# Substitutions in a nanobody against a PilZ domain-containing protein

Our target was a PilZ domain-containing protein from Nitrospirota: MEGRKHTRFAVQLPVSFSGDQLSDGGTILNVSAEGCAITSDTVVGVAVYLQLTMQLREREEPVQVDLAAVRWVSKSRFGVEFIKIRPEEGERLKKFVKVLESTT

Our starting binder was this nanobody: QVQLVESGGGLVQAEGSLRLSCLVSGDSFSLRNYGWYRQAPGKQREFVARILFDGGTKYADSVRGRFTISKDNSKKTLYLQMGSLQPEDTAVYYCRLLANRIYWGQGTQVTVSS

The predicted pose of the binder on its target:
């Protein structure tokens, strides 16, 4: 049922990202089931495609996103849309987002 | 609040070695990205190395092959192993949490004599 909500939840979680000639890391500033905003010392371009490794919970394996598109860039921040994610990884992401929704 | 405390600096002869340590307070050490930076007298602080939560490393060209960044999650400690030291490596070395908010340590002085 969460596909009807586009709420982004503020976080400070580590991420690594890679593209054809790019491999670096940053901090996820907010996240939803459909995308996230990232801050990084590495500048990326709009319409760049990335693979992401997101460490959402300390005691779990990172969540992998096979393809994410950079939709906007502002200074050290950029936003991505998740384009391709394996079903198991997507369920882990959705579960994490639901935890954020229910956290008191 | 994250606190970072550097140690291990000192005086060393050219071609010598030192290992710097950075003790990090707070939870989630293993989930965070860290870097080492340095500042020589009269110069801007410059990037030296960084390590990501997944183990990925990156080095400034000037230190690649001579320095190694690493961490020990159980000790909540970031390391910089410095080899083949030269006088131009003389600087105050700082560890940094690579996050939205800026967190620096107090710095540790490294002096390389010729």
């Amino acid at each position: 049922m969460e596909g009807r909500k586009h709420t982004r939840f503020a976080v400070q979680l580590p991420v690594s990202f890679s593209g054809d000639q790019l491999s670096d890391g940053g901090t996820i500033l907010n996240v939803s089931a459909e995308g996230c905003a990232i801050t990084s010392d590495t500048v990326v371009g709009v319409a760049v495609y990335l693979q992401l490794t997101m460490q959402l919970r300390e005691r779990e394996e990172p969540v992998q996103v096979d393809l994410a598109a950079v939709r906007w860039v502002s200074k050290s921040r950029f936003g991505v849309e998740f384009i391709k994610i394996r079903p198991e990884e997507g369920e882990r992401l959705k579960k994490f987002v639901k935890v954020l929704e229910s956290t008191t | 609040q994250v606190q970072l405390v550097e140690s291990g600096g000192g005086l060393v002869q050219a071609e010598g070695s030192l290992r710097l340590s950075c003790l990090v307070s707070g939870d989630s050490f293993s989930l965070r990205n860290y870097g080492w930076y340095r500042q020589a007298p009269g110069k801007q602080r410059e990037f030296v190395a960084r390590i990501l939560f997944d183990g990925g490393t990156k080095y400034a060209d000037s230190v690649r092959g001579r320095f190694t960044i690493s961490k020990d999650n159980s000790k909540k400690t970031l390391y910089l192993q410095m080899g083949s030291l030269q006088p131009e490596d003389t600087a105050v070395y700082y560890c940094r949490l690579l996050a939205n908010r800026i967190y620096w340590g107090q710095g540790t002085q490294v002096t390389v004599s010729s």

The site lay mostly on target strands. The binder's CDR1 met target Pro14, Gly26, Gln55 and Glu58, its CDR2 reached from target Pro14, Val15 and Ser16 across to Asp24, and its CDR3 met target Thr27, Leu29 and Asp41. Numbering runs sequentially along each chain, without an antibody scheme.

All structures and outcomes here were model predictions, and experiments might show something different.

## p.Arg50Lys/p.Asn100Leu

With p.Arg50Lys/p.Asn100Leu engineered in, the target was predicted to find the nanobody a tighter partner, and this candidate became the incumbent, our best design so far. In CDR2, Lys50 kept arginine's salt bridge to target Asp24 and added one to Asp41, which binder Arg96 released. In CDR3, Leu100 lay against target Leu29, as asparagine had, and also reached Gln12. Better charge pairing or nonpolar packing could each have helped.

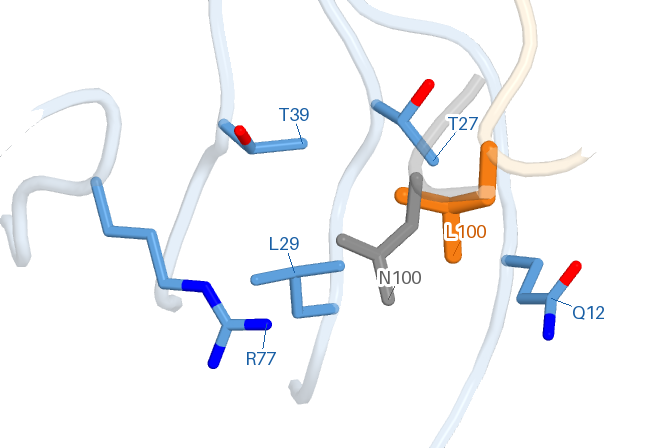
Here is p.Asn100Leu near target Gln12 and Leu29, with the old side chain gray, the new one orange and target residues blue. The close-ups each come from a single predicted structure, whose polar contacts are dashed; the text counts only contacts that most of the models share.

## p.Asn33Met/p.Lys50His

For the p.Asn33Met/p.Lys50His candidate, predicted affinity fell far below the incumbent's. No reliable binding arrangement emerged. Asn33 in CDR1 had only brushed the target, while Lys50 had paired with target Asp24 and Asp41, a job that the shorter, mostly neutral histidine probably did poorly.

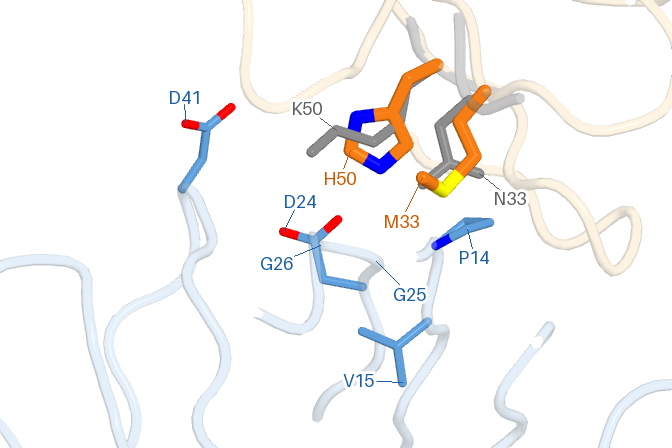
Laid onto the incumbent's pose, p.Asn33Met/p.Lys50His appears with target Val15, Asp24, Gly26 and Asp41.

## p.Leu52Gln/p.Leu100Phe

When p.Leu52Gln/p.Leu100Phe went ahead, the incumbent remained by far the better predicted binder. Leu52 in CDR2 had rested on target Gly25, and binder Leu100 on target Gln12 and Leu29. The candidate could not be placed with confidence, so added polarity at one spot and added bulk at the other both remained suspects.

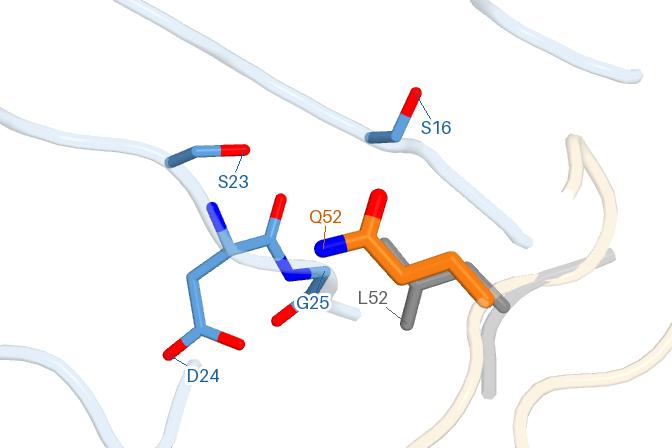
We see p.Leu52Gln beside target Ser16, Asp24 and Gly25.

## p.Asp54Glu/p.Leu100Gln

Once the binder acquired p.Asp54Glu/p.Leu100Gln, the modelled complex was less stable. In CDR2, the longer Glu54 only grazed target Ser16, where aspartate had made a hydrogen bond. Binder Gln100 kept its packing on target Leu29 but lost Gln12. Either loss may have outweighed the return of the salt bridge from binder Arg96 to target Asp41.

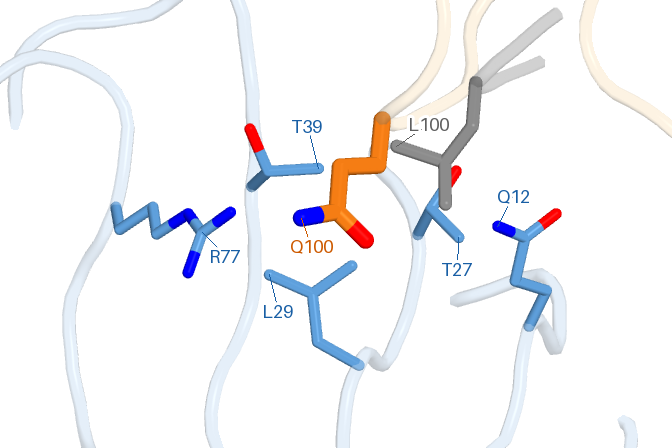
This view shows p.Leu100Gln with target Gln12 and Leu29.

## p.Ser28Thr/p.Asn33Ser/p.Phe53Tyr

Judged against the incumbent, p.Ser28Thr/p.Asn33Ser/p.Phe53Tyr conferred greatly diminished predicted binding. Ser28 and Asn33 in CDR1 had made only glancing contact, but Phe53 in CDR2 had nestled among target Pro14, Val15, Ser16, Thr53, Gln55 and Pro62. Perhaps tyrosine's hydroxyl fitted badly there, though with no dependable structure we could not assign blame.

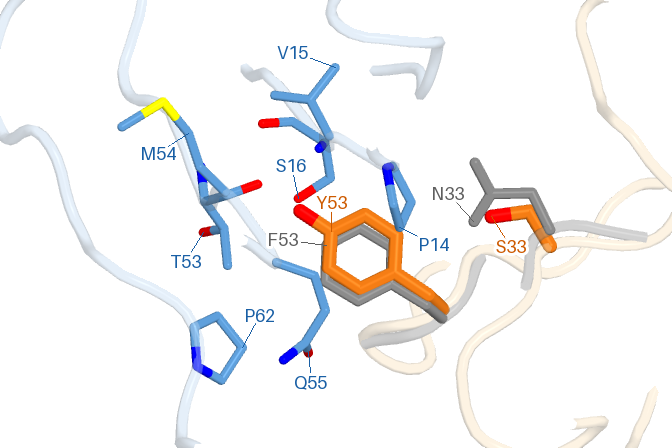
Here p.Asn33Ser/p.Phe53Tyr is overlaid on the incumbent's pose, near target Pro14, Val15, Thr53 and Gln55.

## p.Lys50Gly

Once p.Lys50Gly was made, the predicted interaction was severely undermined. No convincing complex formed in the calculation. Glycine removed the side chain that had bridged target Asp24 and Asp41, which suggested that this charge pairing mattered, although extra backbone flexibility could also have hurt.

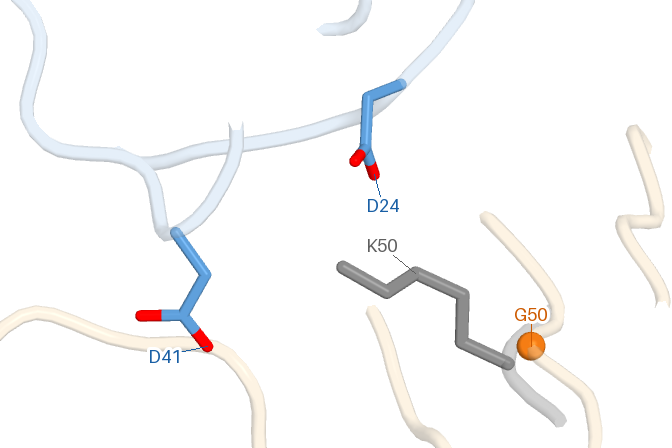
We see p.Lys50Gly with target Asp24 and Asp41.

## p.Ser28Asn/p.Leu31Phe/p.Asp54Leu

Engineering in p.Ser28Asn/p.Leu31Phe/p.Asp54Leu gave the target a far looser predicted partner. In CDR1, Ser28 had skimmed target Glu58, and Leu31 had leaned on target Gln55 and Glu58. The new geometry was uncertain, but phenylalanine may have been too bulky, and binder Leu54 could not replace aspartate's hydrogen bond to target Ser16.

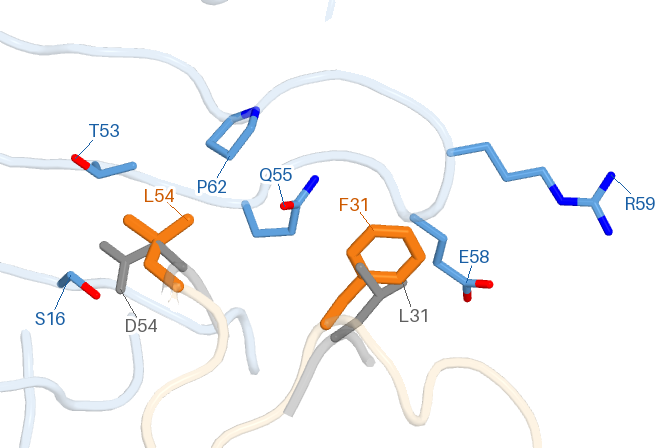
This is p.Leu31Phe/p.Asp54Leu near target Ser16, Gln55 and Glu58.

## p.Lys50His/p.Leu100Gln

For p.Lys50His/p.Leu100Gln, computed affinity dropped steeply relative to the incumbent. The candidate found no trustworthy position on the target. Binder Gln100 had earlier been compatible with a defined complex, so suspicion fell mainly on losing the salt bridges from Lys50 to target Asp24 and Asp41.

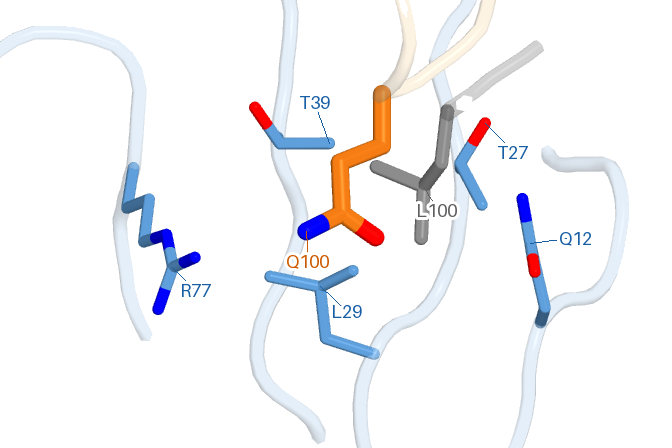
Here p.Leu100Gln appears among target Gln12, Thr27 and Leu29.

## p.Phe53Arg/p.Asp54Asn

With p.Phe53Arg/p.Asp54Asn in place, the incumbent was expected to be much the better binder. A charged chain replaced the ring lying on target Pro14 and Val15, and the partner of target Ser16 lost its charge. Either might have disrupted this patch, but the new contacts could not be established.

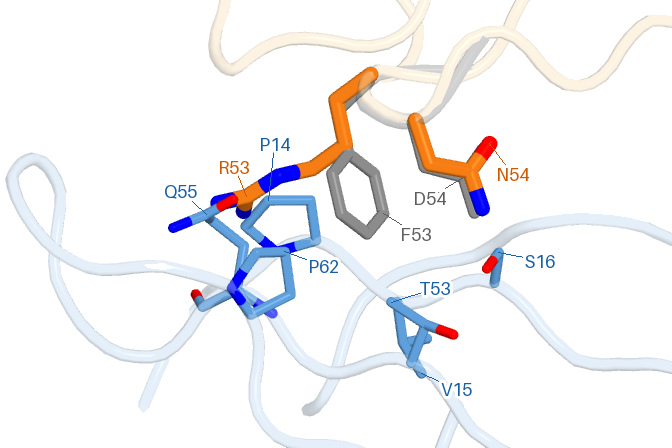
Superimposed on the incumbent's pose, p.Phe53Arg/p.Asp54Asn is shown with target Pro14, Val15 and Ser16.

## p.Ser28Val/p.Leu52His/p.Phe53Gln

After the binder acquired p.Ser28Val/p.Leu52His/p.Phe53Gln, the complex was predicted to be far less stable. Its arrangement was left unresolved. Binder Ser28 had been peripheral, so the likelier trouble was putting polar side chains where Leu52 and Phe53 had covered target Gly25 and the Pro14 patch.

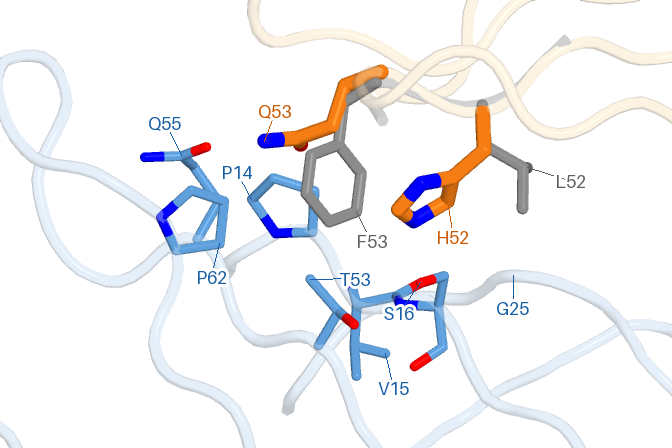
We see p.Leu52His/p.Phe53Gln laid onto the incumbent's pose, near target Pro14, Val15 and Gly25.

## p.Leu98Arg

Judged against the incumbent, p.Leu98Arg conferred improved predicted binding, and it was carried forward. In CDR3, leucine had scarcely reached target Thr27. Arg98 made a backbone hydrogen bond there, hydrogen-bonded to target Thr39, packed against Ser40 and Asp41, and formed a salt bridge with Asp41. A long, positive side chain apparently suited this acidic loop. Binder Arg96 also regained target Asp41, while binder Leu100 slipped off target Leu29.

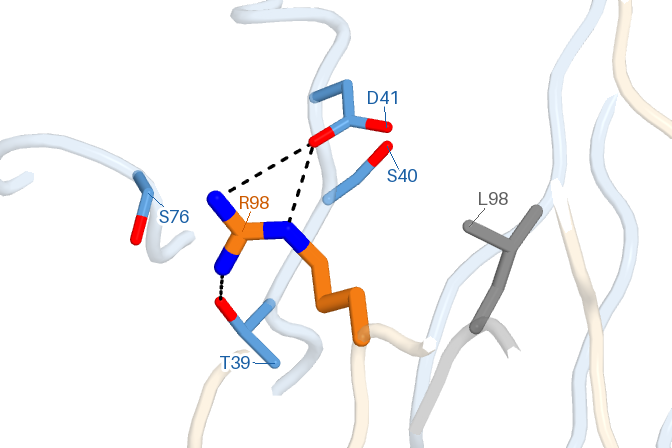
This view shows p.Leu98Arg with target Thr39, Ser40 and Asp41.

## p.Leu31Val/p.Lys50Leu

Once p.Leu31Val/p.Lys50Leu was made, the modelled interaction was badly undermined. No credible binding mode remained. Valine shortened a side chain that had touched target Pro14 and Glu58, but the more familiar explanation was the missing positive charge beside target Asp24 and Asp41.

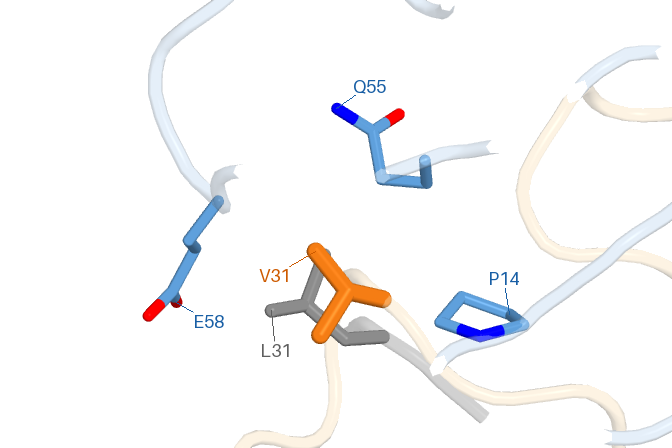
Here is p.Leu31Val near target Pro14, Gln55 and Glu58.

## p.Ser28Thr/p.Arg96Gly/p.Ile102Asp

With p.Ser28Thr/p.Arg96Gly/p.Ile102Asp engineered in, the target was expected to find the nanobody a tighter partner, and all three substitutions entered the incumbent. The direct contacts did not explain why. Binder Thr28 merely brushed target Glu58, and in CDR3, Gly96 gave up the salt bridge to target Asp41 while position 102 still made no lasting contact.

Elsewhere, framework Tyr37 and Phe47 closed against target Asp41 and binder Asn33 hydrogen-bonded to the backbone of target Val15, although binder Arg98 lost target Thr39 and Ser40. Removing Arg96 may have relieved crowding around Asp41, but that substitution was never tested alone.

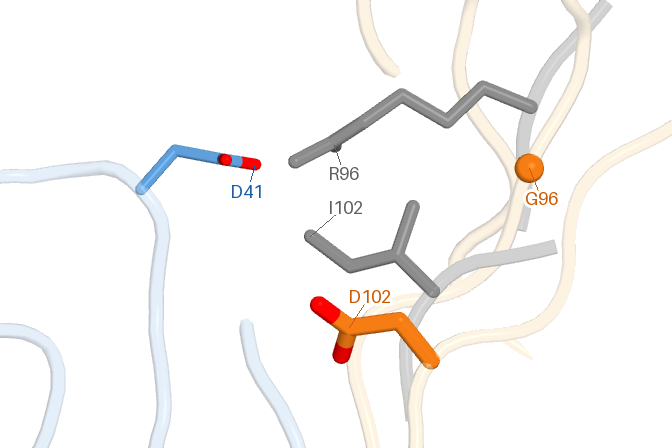
We see p.Arg96Gly/p.Ile102Asp with target Asp41.

## p.Phe53Leu/p.Asp54Asn/p.Lys58Arg

For p.Phe53Leu/p.Asp54Asn/p.Lys58Arg, predicted affinity fell below the new incumbent's. Binder Leu53 kept most of the ring's packing, but both it and Asn54 lost target Ser16, and binder Leu31 left target Gln55 and Glu58. A new salt bridge from Arg58 in CDR2 to target Asp24, and new packing by binder Phe29, apparently did not compensate.

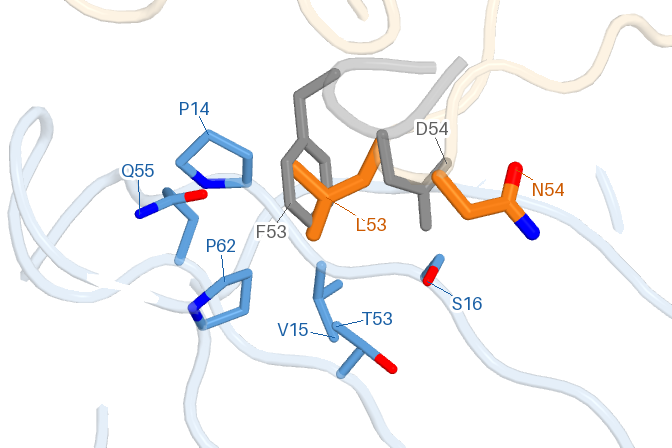
This is p.Phe53Leu/p.Asp54Asn beside target Pro14, Val15 and Ser16.

## p.Phe53Gly

When p.Phe53Gly went ahead, the incumbent stayed the better predicted binder. Glycine gave up all the ring's packing on target Pro14, Val15, Ser16, Thr53 and Gln55, and neighbouring binder Asp54 lost its hydrogen bond to Ser16. The ring therefore seemed both to cover this patch and to help position its neighbour.

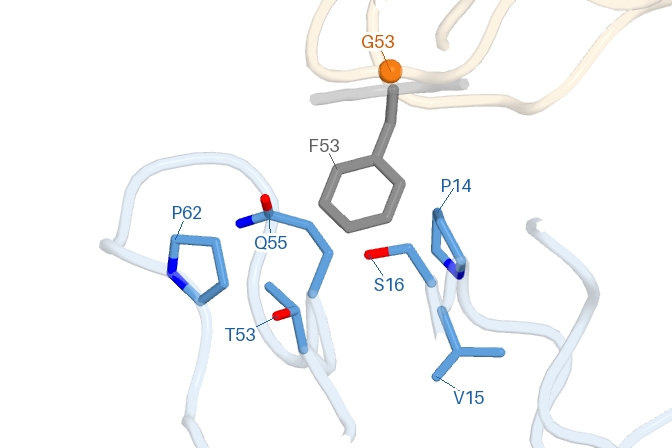
Here p.Phe53Gly appears with target Pro14, Ser16, Thr53 and Gln55.

## p.Arg32Tyr

When the binder acquired p.Arg32Tyr, the computed complex was less stable. In CDR1, arginine and tyrosine alike only grazed target Gln12 and Pro14, so local contacts offered no explanation. The cost may have been indirect, since among other shifts binder Leu31 lost target Gln55 and binder Phe47 lost target Asp41.

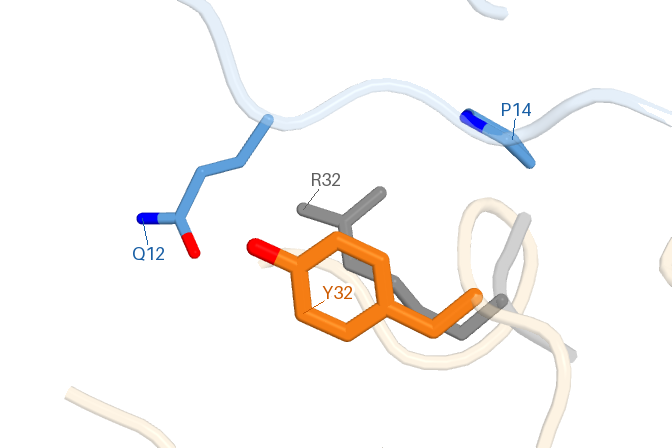
This view shows p.Arg32Tyr with target Gln12 and Pro14.

## p.Phe53Gln/p.Leu100Val

Judged against the incumbent, p.Phe53Gln/p.Leu100Val conferred much weaker predicted binding. Binder Val100 kept leucine's contacts with target Gln12 and Arg77. Binder Gln53 still lay on target Pro14 and Val15 and hydrogen-bonded to the backbone of Thr53, but no longer packed against Ser16, Thr53 or Gln55. Since glycine there had cost less, lost packing seemed insufficient as an explanation, and burying a polar amide or introducing Val100 may have added to the penalty.

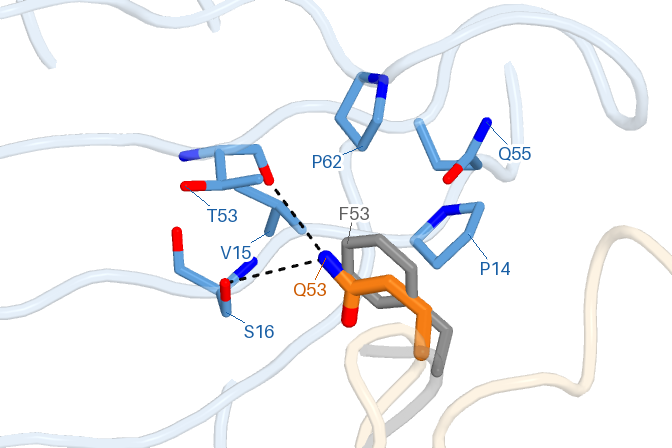
We see p.Phe53Gln among target Pro14, Val15 and Thr53.

## p.Leu52Phe

Once p.Leu52Phe was made, the predicted interaction was sharply undermined. Yet where leucine had rested on target Gly25, phenylalanine also reached Ser16 and Asp24. These contacts did not account for the result, though the larger ring may have strained a close fit.

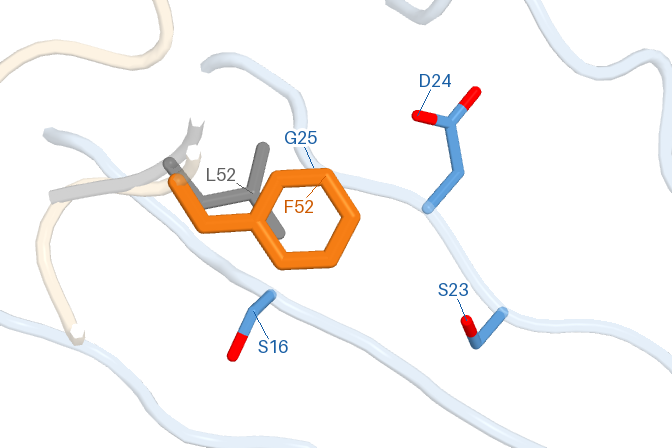
Here is p.Leu52Phe beside target Ser16, Asp24 and Gly25.

## The final design and what the target wants

The best design carried p.Ser28Thr/p.Arg50Lys/p.Arg96Gly/p.Leu98Arg/p.Asn100Leu/p.Ile102Asp. It was predicted to bind far better than the starting nanobody, with a confidently modelled interface.

Its sequence was: QVQLVESGGGLVQAEGSLRLSCLVSGDTFSLRNYGWYRQAPGKQREFVAKILFDGGTKYADSVRGRFTISKDNSKKTLYLQMGSLQPEDTAVYYCGLRALRDYWGQGTQVTVSS

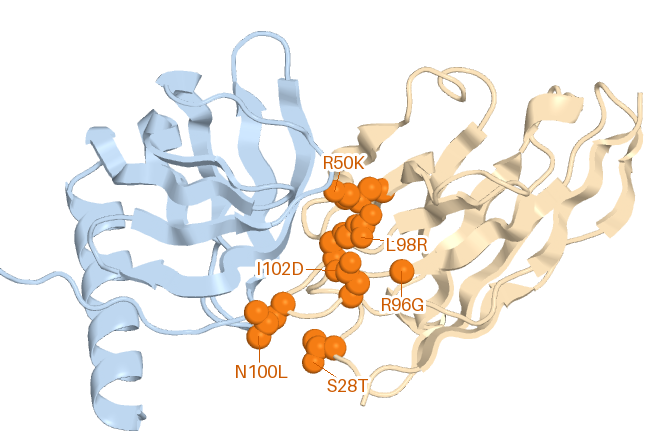
The whole final complex shows the target in pale blue and the binder in pale orange, with side chains that differ from the start as orange spheres.

So what should we take away? The predictions favored positive side chains placed to reach the target's acids, with binder Lys50 bridging target Asp24 and Asp41 and binder Arg98 joining it at Asp41. Placement seemed to matter more than total charge, because the best design did without Arg96 and had framework Tyr37 and Phe47 against that aspartate.

In CDR2, they favored Phe53 on the patch around target Pro14 and Val15, a modestly sized Leu52 over target Gly25, and Asp54 hydrogen-bonded to target Ser16. Support came from binder Leu31 on target Gln55 and Glu58, binder Leu100 on target Gln12, and binder Asn33 and Lys58 bonding to the target's backbone, although none of these, nor Asp54, was changed alone.

The predictions argued against removing the charge at binder position 50, putting an aromatic ring at 52 or tyrosine at 32, and trading Phe53 for something smaller or more polar.